# Tuning a minibinder against a type IV Mrr domain protein

The target, a bacterial restriction endonuclease type IV Mrr domain-containing protein: MIQINELIREIDDCPIGREGWSQFEEICTRVLEFLFVPPLTRPNRQSRTYSGVNRRDAIFPNRNITNTGIGNCLNWHHLYVELNARFILFEFKNYNSTPLSHEEVNQTRNYLVSTIGKLGIIVSTKDPEDSAMRQRNIAYTQEGKVIIFLKKEHLKEMLAMKERNEDPSDLIMDMIELFYIQHE

The starting minibinder: MPYRFSLRRRGRDFEVELTGPNVRIAARVTRFGLADSDRNIRNASRAARKRYLRLFRRLAQRAIRLARR

Predicted structure:
């Protein structure tokens, strides 16, 4: 409870834009670990410093290969089965004035190779523009890749869900379900 | 306790909202799909959540079709 309020404060206090890029990635990763580890596995922190200066990610191994039918693992097991989600990929975009475009979606799309799976989540400070949403739809119709947009406000809602003893992964599942319904 | 549904035109997009005792779903509907902006579904099973989401989608589609006539 005190940790939840502190995490919310850190999200709110993170500077928007370039001066907050590293802080945004760090805070978002800690929030996602708090929310989802377990049943996900702690993320691998490799390759942050390679050539992609503005590219931040967290890759959480999803070891929920079997369905126990109990607790918080059920949604991640379903994603493992349905989307080959061996990993849950989160990419972080802390933009001040630039909206999310098709470029950010293509970066995530290219990261989703067979060893990762078909689910990617972009966590950002800005809404996607039309080109980003169009590219998300193309990734799904052409390659079966599901790319979901989250904002920092969704992280705060998931923290509130955890405080209420609800499963915060249900928010992610709801977004995926709405996305599927639009393609029926 | 009744559900309420509202629609507001926003340029070429629509802002739509469904509210009920344990549910609030609000979204901006664009020509490329839903830009999900806010959602709060409380005390609901996975199945109940799916039913709320499908209800929201049906109501939004109907309201937008009527608004475009």
């Amino acid at each position: 409870m005190i940790q939840i309020n502190e995490l919310i404060r850190e999200i709110d206090d993170c500077p928007i834009g370039r001066e907050g890029w590293s802080q945004f990635e760090e805070i978002c990763t800690r929030v996602l670990e708090f929310l989802f580890v377990p049943p996900l596995t702690r993320p691998n922190r490799q390759s942050r410093t390679y050539s992609g200066v503005n590219r931040r990610d967290a890759i959480f191994p999803n070891r929920n290969i079997t369905n126990t039918g109990i607790g918080n693992c059920l949604n991640w097991h379903h994603l493992y089965v349905e989307l080959n989600a061996r990993f849950i990929l989160f990419e972080f975009k802390n933009y001040n004035s630039t909206p999310l475009s098709h470029e950010e979606v293509n970066q995530t799309r290219n990261y989703l190779v067979s060893t990762i799976g078909k689910l990617g989540i972009i966590v950002s400070t800005k809404d996607p523009e039309d080109s980003a949403m169009r590219q998300r739809n193309i990734a799904y119709t052409q390659e079966g890749k599901v790319i979901i947009f989250l904002k920092k406000e969704h992280l705060k809602e998931m923290l509130a869900m955890k405080e209420r003893n609800e499963d915060p992964s249900d928010l992610i599942m709801d977004m995926i379900e709405l996305f599927y319904i639009q393609h029926e | 306790m009744p559900y309420r549904f509202s629609l507001r035109r926003r340029g070429r997009d629509f802002e739509v909202e469904l509210t009920g005792p344990n549910v609030r779903i609000a979204a901006r509907v664009t020509r490329f799909g839903l830009a999900d902006s806010d959602r709060n579904i409380r005390n609901a099973s996975r199945a109940a959540r799916k039913r709320y989401l499908r209800l929201f989608r049906r109501l939004a589609q109907r309201a937008i079709r009527l608004a475009r006539r």

All structures and binding effects here are computed predictions, not laboratory measurements.

The site is mostly helical. One target helix presents the acidic Asp170, Asp174 and Glu177 beside the nonpolar Leu171, Met175, Leu178 and Ile181, while another patch runs from Asp127 to Asn137. The binder meets this surface with strands, loops and an arginine-rich helix. Below, residues numbered up to 69 are the binder's, and all higher numbers are the target's.

## Mutant 1: F32Y, R39I, R57K

The binder's Phe32 rests on target Asp130, Met133 and Arg134, Arg39 forms a salt bridge with Asp174, and Arg57 lies against Ile181 and Gln182. Scoring the swaps suggests better binding, and this mutant becomes the running best.

Tyr32 keeps most of the old ring's contacts. Ile39 trades the salt bridge for packing against Leu171, Asp174, Met175 and Leu178, and Lys57 pairs with Glu177 and Glu184. Covering that largely nonpolar patch plausibly helps, though no swap is tested alone.

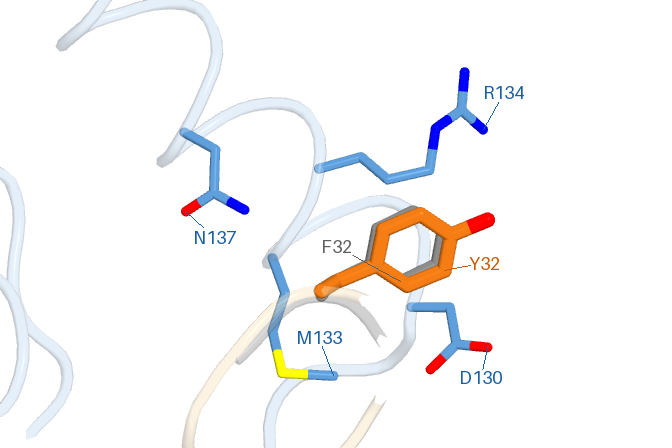
F32Y near Asp130, Met133, Arg134 and Asn137, with the old side chain gray, the new one orange and target residues blue. Here and below, any dashes link polar atoms that lie close in one sampled model; the text goes by what most predictions agree on, which may be fewer bonds.

## Mutant 2: L34P, I41E, A60M

On the binder's strands, Leu34 touches target Leu178 and Ile41 makes a backbone hydrogen bond to Arg164. Helical Ala60 grazes Ile181. Following these swaps, the target is predicted to be bound far worse than by the running best.

Met60 reaches Leu178 and Ile181, but Pro34 loses Leu178 and Glu41 sits near the like-charged Asp174. Repulsion and proline's poor fit in strands are both possible causes.

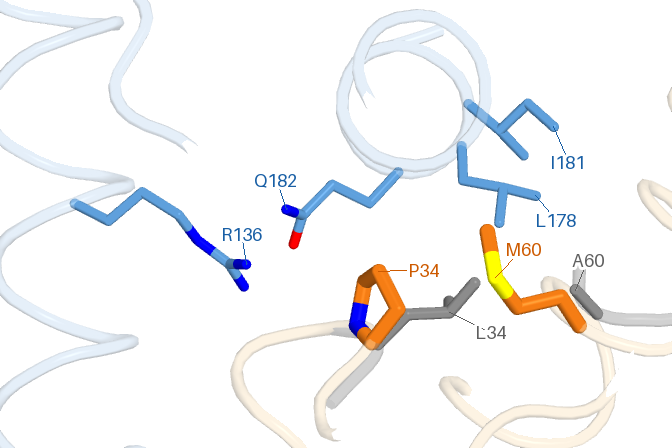
L34P and A60M with target Arg136, Leu178, Ile181 and Gln182.

## Mutant 3: I41V, L53M, R68M

Ile41 bonds to the target through its backbone, Leu53 nestles against Asp174, Glu177 and Leu178, and Arg68 brushes Gln182. Within the binder, these changes sharply decrease predicted affinity.

The model cannot place this mutant reliably, so contacts offer no explanation for why such modest swaps cost so much.

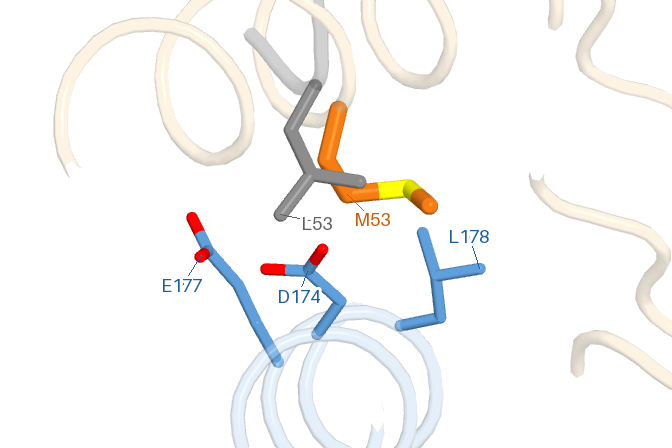
L53M laid onto the earlier design's pose, beside target Asp174, Glu177 and Leu178.

## Mutant 4: S37A, I39L, K57R

Ser37 touches target Met175 and makes a backbone hydrogen bond to His154. Ile39 covers the nonpolar patch, and Lys57 pairs with Glu177 and Glu184. Scoring suggests essentially unchanged binding, so the running best stays.

Ala37, Leu39 and Arg57 keep the same partners. The serine hydroxyl appears dispensable, as fits a bond made by the backbone.

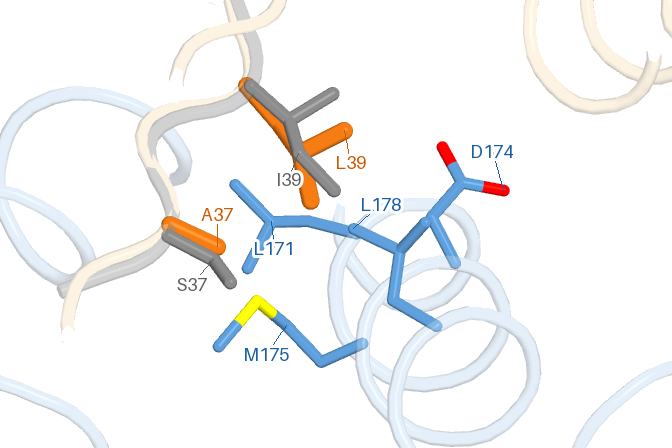
I39L and S37A with target Leu171, Asp174, Met175 and Leu178.

## Mutant 5: R28G, R49I, Q61L

Arg28 skims target Pro128, Arg49 lies on Asp170 and pairs with Asp174, and Gln61 touches Ile181 and hydrogen-bonds to Glu184. After the swaps, the target is expected to be bound much more weakly.

Gly28 has no lasting contact, Ile49 hardly reaches Asp174, and Leu61 only grazes Ile181. Nonpolar side chains cannot replace polar links to acidic groups, which may explain the drop.

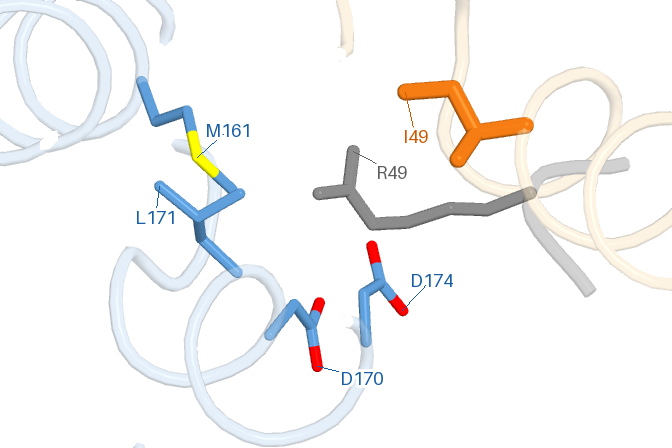
R49I with target Met161, Asp170, Leu171 and Asp174.

## Mutant 6: T19S, N40E, K50R

Thr19 and Lys50 have no consistent target partner, whereas Asn40 hydrogen-bonds to Glu157. These changes greatly decrease the binder's computed affinity.

No dependable pose emerges. Glu40 would put a negative charge beside Glu157, making repulsion a reasonable guess.

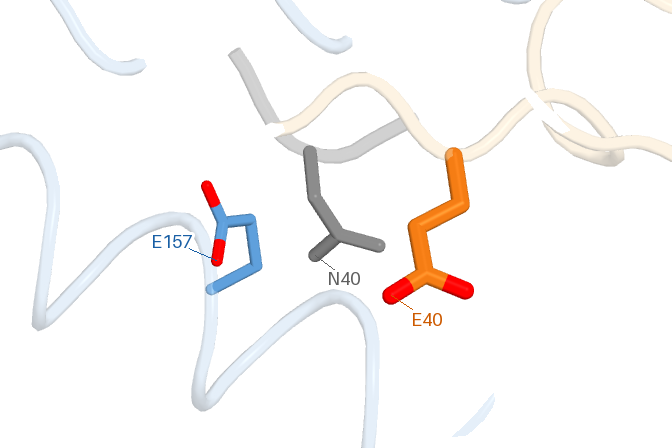
N40E laid onto the earlier design's pose, beside target Glu157.

## Mutant 7: D36N, I39L, K57Q

Asp36 sits against the like-charged target Asp127, Ile39 fills the nonpolar patch, and Lys57 bridges to Glu177 and Glu184. Scoring suggests binding is about the same, and the swaps are not kept.

Asn36 removes the repulsion, and Leu39 again preserves the packing. Gln57 hydrogen-bonds to Glu184, while the binder's Arg54 takes over the salt bridges. A neighbor can apparently cover for lost charge here.

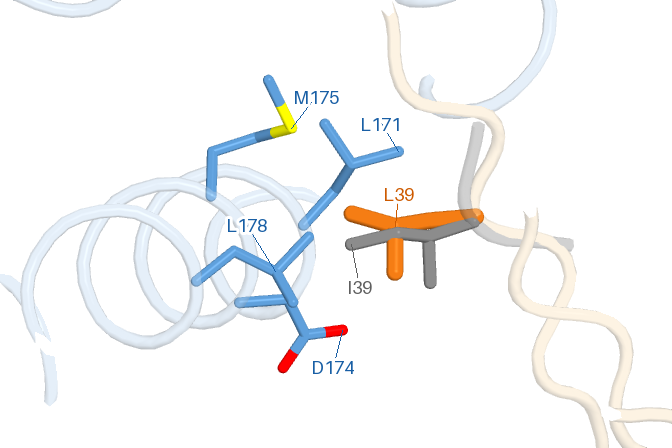
I39L with target Leu171, Asp174, Met175 and Leu178.

## Mutant 8: L34A, R49L, R68I

Leu34 leans on target Leu178, Arg49 pairs with Asp174, and Arg68 lightly touches Gln182. With these swaps, the target is predicted to be bound far less well.

The pose is uncertain. Shortening residue 34 and removing the charge at 49 could each undermine the interface.

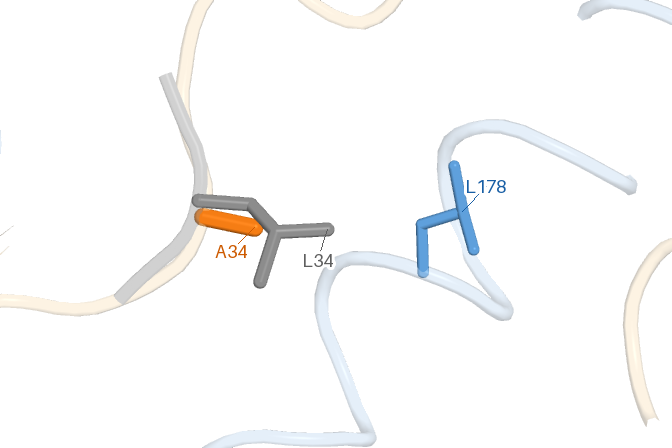
L34A laid onto the earlier design's pose, beside target Leu178.

## Mutant 9: G33K, R49Y, K57L

Gly33 passes close to target Arg136 and Gln182, while Arg49 and Lys57 pair with acidic residues along the target helix. The changes lower predicted affinity steeply.

Again the model finds no convincing placement. The lost salt bridges may matter, as may a bulky lysine near Arg136.

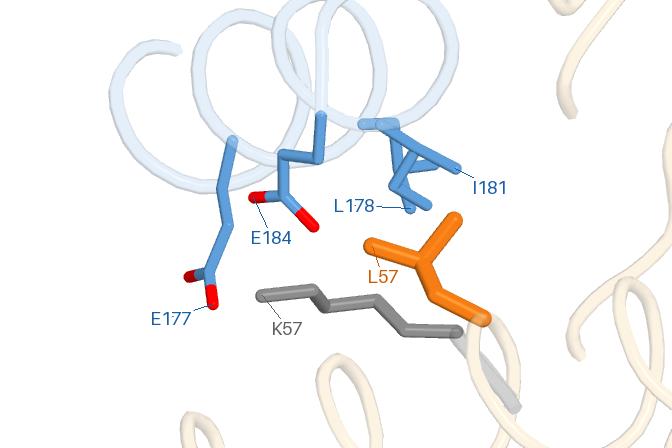
K57L laid onto the earlier design's pose, with target Glu177, Leu178, Ile181 and Glu184.

## Mutant 10: R42M, R46F, L53I

Arg42 lies against the like-charged target Arg164, Arg46 pairs with Asp167 and Asp170, and Leu53 contacts Asp174, Glu177 and Leu178. Scoring suggests little change in binding, leaving the running best in place.

Met42 still touches Arg164, Phe46 only skims Asp170, and Ile53 loses Leu178. Relieved repulsion and a new salt bridge from the binder's Lys50 to Asp174 may offset those losses.

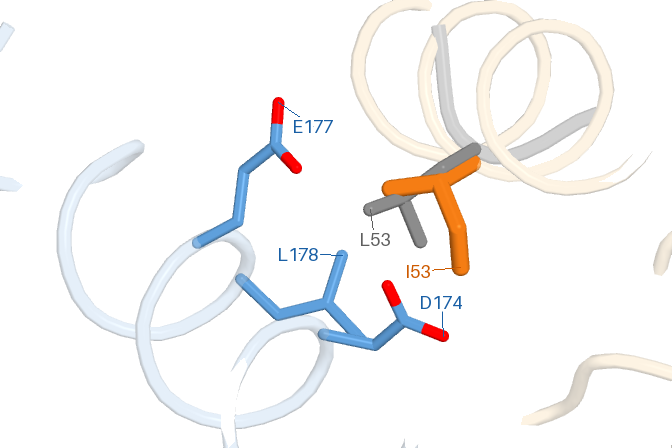
L53I with target Asp174, Glu177 and Leu178.

## Mutant 11: L34I, S37D, N43L

Leu34 contacts target Leu178, Ser37 sits by His154 and Met175, and Asn43 makes a backbone hydrogen bond to Glu166. Following the swaps, the target is expected to be bound far worse.

There is no trustworthy pose to inspect. Asp37 would bring charge against nonpolar Met175, but the other swaps could also contribute.

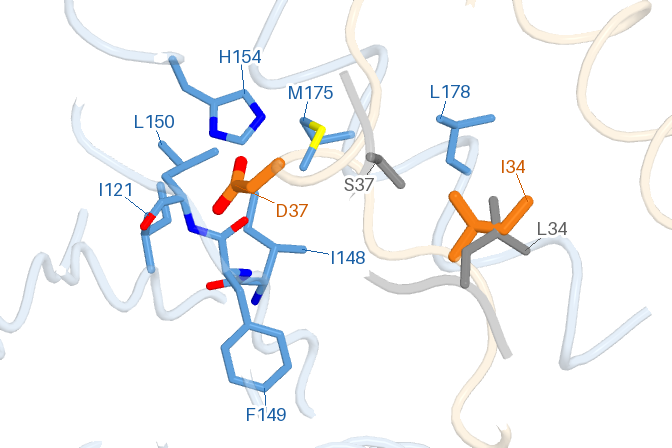
L34I and S37D laid onto the earlier design's pose, near target His154, Met175 and Leu178.

## Mutant 12: N40A, R46Q, R49M

Asn40 hydrogen-bonds to target Glu157, Arg46 pairs with Asp167 and Asp170, and Arg49 with Asp174. These changes greatly reduce modelled affinity.

Ala40 and Met49 scarcely reach their partners, Gln46 loses steady contact, and Ile39 slips off Leu171. Since mutant 10 tolerates losing Arg46, the likelier causes are the other swaps or the combined loss of charge.

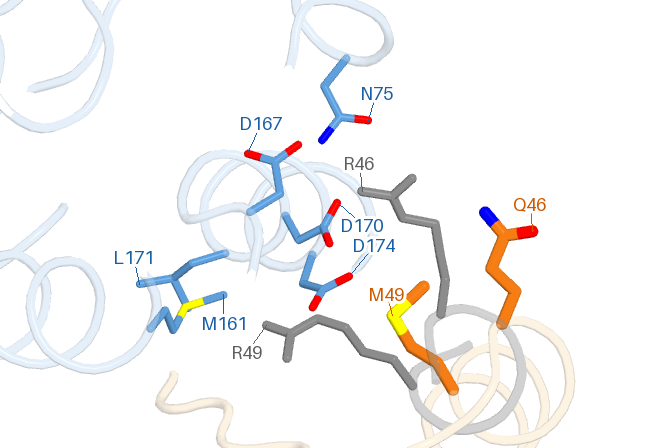
R46Q and R49M near target Asp167, Asp170, Leu171 and Asp174.

## Mutant 13: A35V, Q61K, I64L

Ala35 touches target Met133, Gln61 rests on Ile181 and hydrogen-bonds to Glu184, and Ile64 lies on Ile181 and Gln182. Scoring suggests better binding, making this the new running best.

Val35 extends its packing to Asp127 and Pro128, Lys61 forms a salt bridge with Glu184, and Leu64 keeps Gln182. The binder's Asp36 also pairs with Lys151, although backbone bonds to Arg136 disappear. Fuller packing and better charge matching probably share the credit.

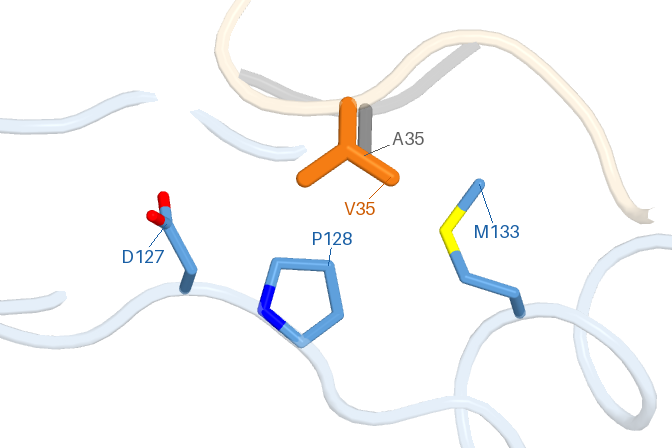
A35V with target Asp127, Pro128 and Met133.

## Mutant 14: L34I, R42K, A44L

Leu34 now contacts target Leu178 and Ile181, Arg42 touches Arg164, and Ala44 grazes Glu166. With these swaps, the target is predicted to be bound about as well as by the running best, which stays.

Each new residue keeps its predecessor's partners. Isoleucine is tolerated at 34 here, pointing suspicion in mutant 11 toward S37D or N43L.

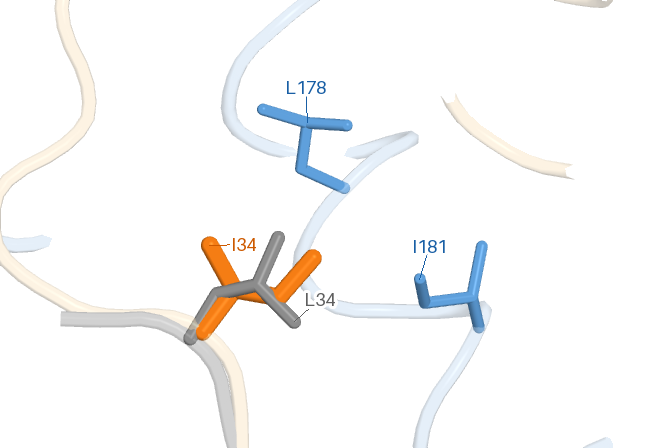
L34I with target Leu178 and Ile181.

## Mutant 15: V35Y, D36H, R49L

Val35 covers target Asp127, Pro128 and Met133, Asp36 pairs with Lys151, and Arg49 with Asp174. The changes cause a large fall in computed affinity.

Tyr35 adds a hydrogen bond to Asp127, but His36 loses Lys151 and touches Met175, and Leu49 barely reaches Asp174. Asn40 also loses its bond to Glu157. Replacing Arg49 is the suspect shared with several earlier setbacks.

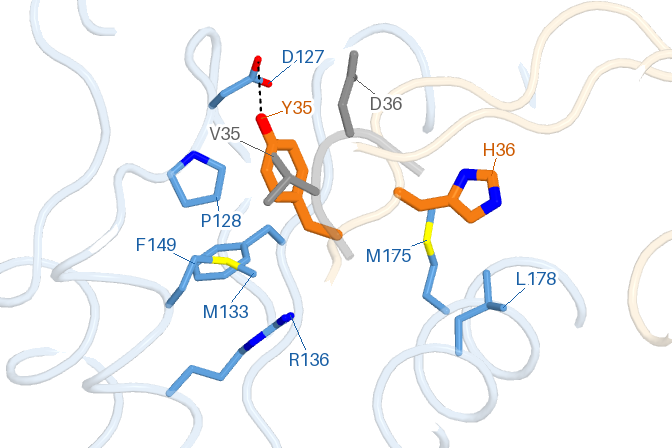
V35Y and D36H near target Asp127, Pro128, Met133 and Met175.

## Mutant 16: D36K, S37I, L64R

Asp36 sits by target Asp127 and Lys151, Ser37 by His154 and Met175, and Leu64 on Gln182. Scoring suggests roughly unchanged binding, so the running best stands.

Lys36 pairs with Asp127 instead of Lys151. Ile37 gains Leu178 as Ile39 loses it, and Arg64 bonds to the Gln182 backbone in place of Arg68. These look like exchanges with no net gain.

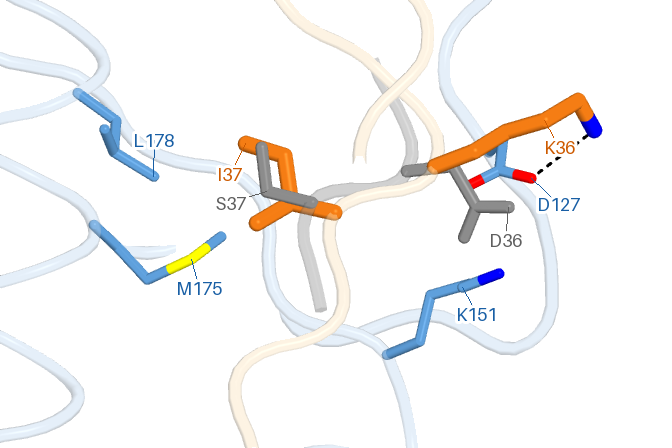
S37I and D36K with target Asp127, Lys151, Met175 and Leu178.

## What the target wants

Mutant 13 is the best overall, carrying F32Y, A35V, R39I, R57K, Q61K and I64L. It has a confidently modelled interface and is predicted to bind far better than the start.

Its sequence: MPYRFSLRRRGRDFEVELTGPNVRIAARVTRYGLVDSDINIRNASRAARKRYLRLFKRLAKRALRLARR

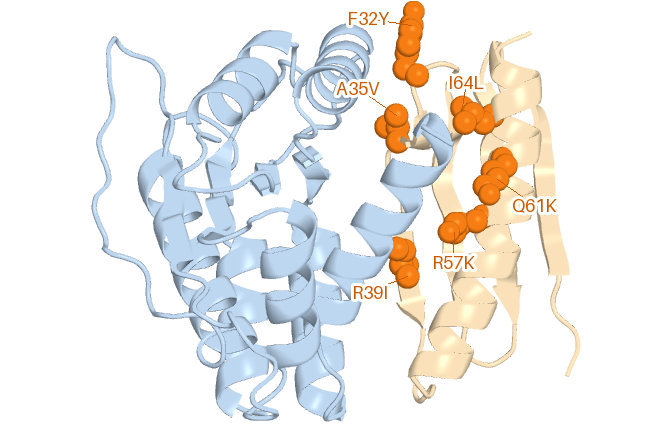
The final complex, with the target pale blue, the binder pale orange and side chains that differ from the start as orange spheres.

The predictions favor a nonpolar core. Leucine or isoleucine at binder positions 34 and 39, supported by Leu53, covers the target surface from Leu171 to Ile181. Tyr32 and Val35 cover the patch between Asp127 and Arg134.

Around that core, they favor positive side chains facing the target's acidic residues. Arg49, opposite Asp174, has the strongest case: every mutant replacing it fares far worse in the predictions, although each carries other swaps too. Lys61 suits Glu184, position 57 accepts lysine, arginine or glutamine, and Asn40 provides a neutral partner for Glu157. Positions 36, 42 and 46 appear more forgiving.

The predictions argue against proline or alanine at 34, uncharged residues at 49, and acidic residues at 37, 40 or 41. Because swaps always come in groups, these position-by-position preferences remain inferences.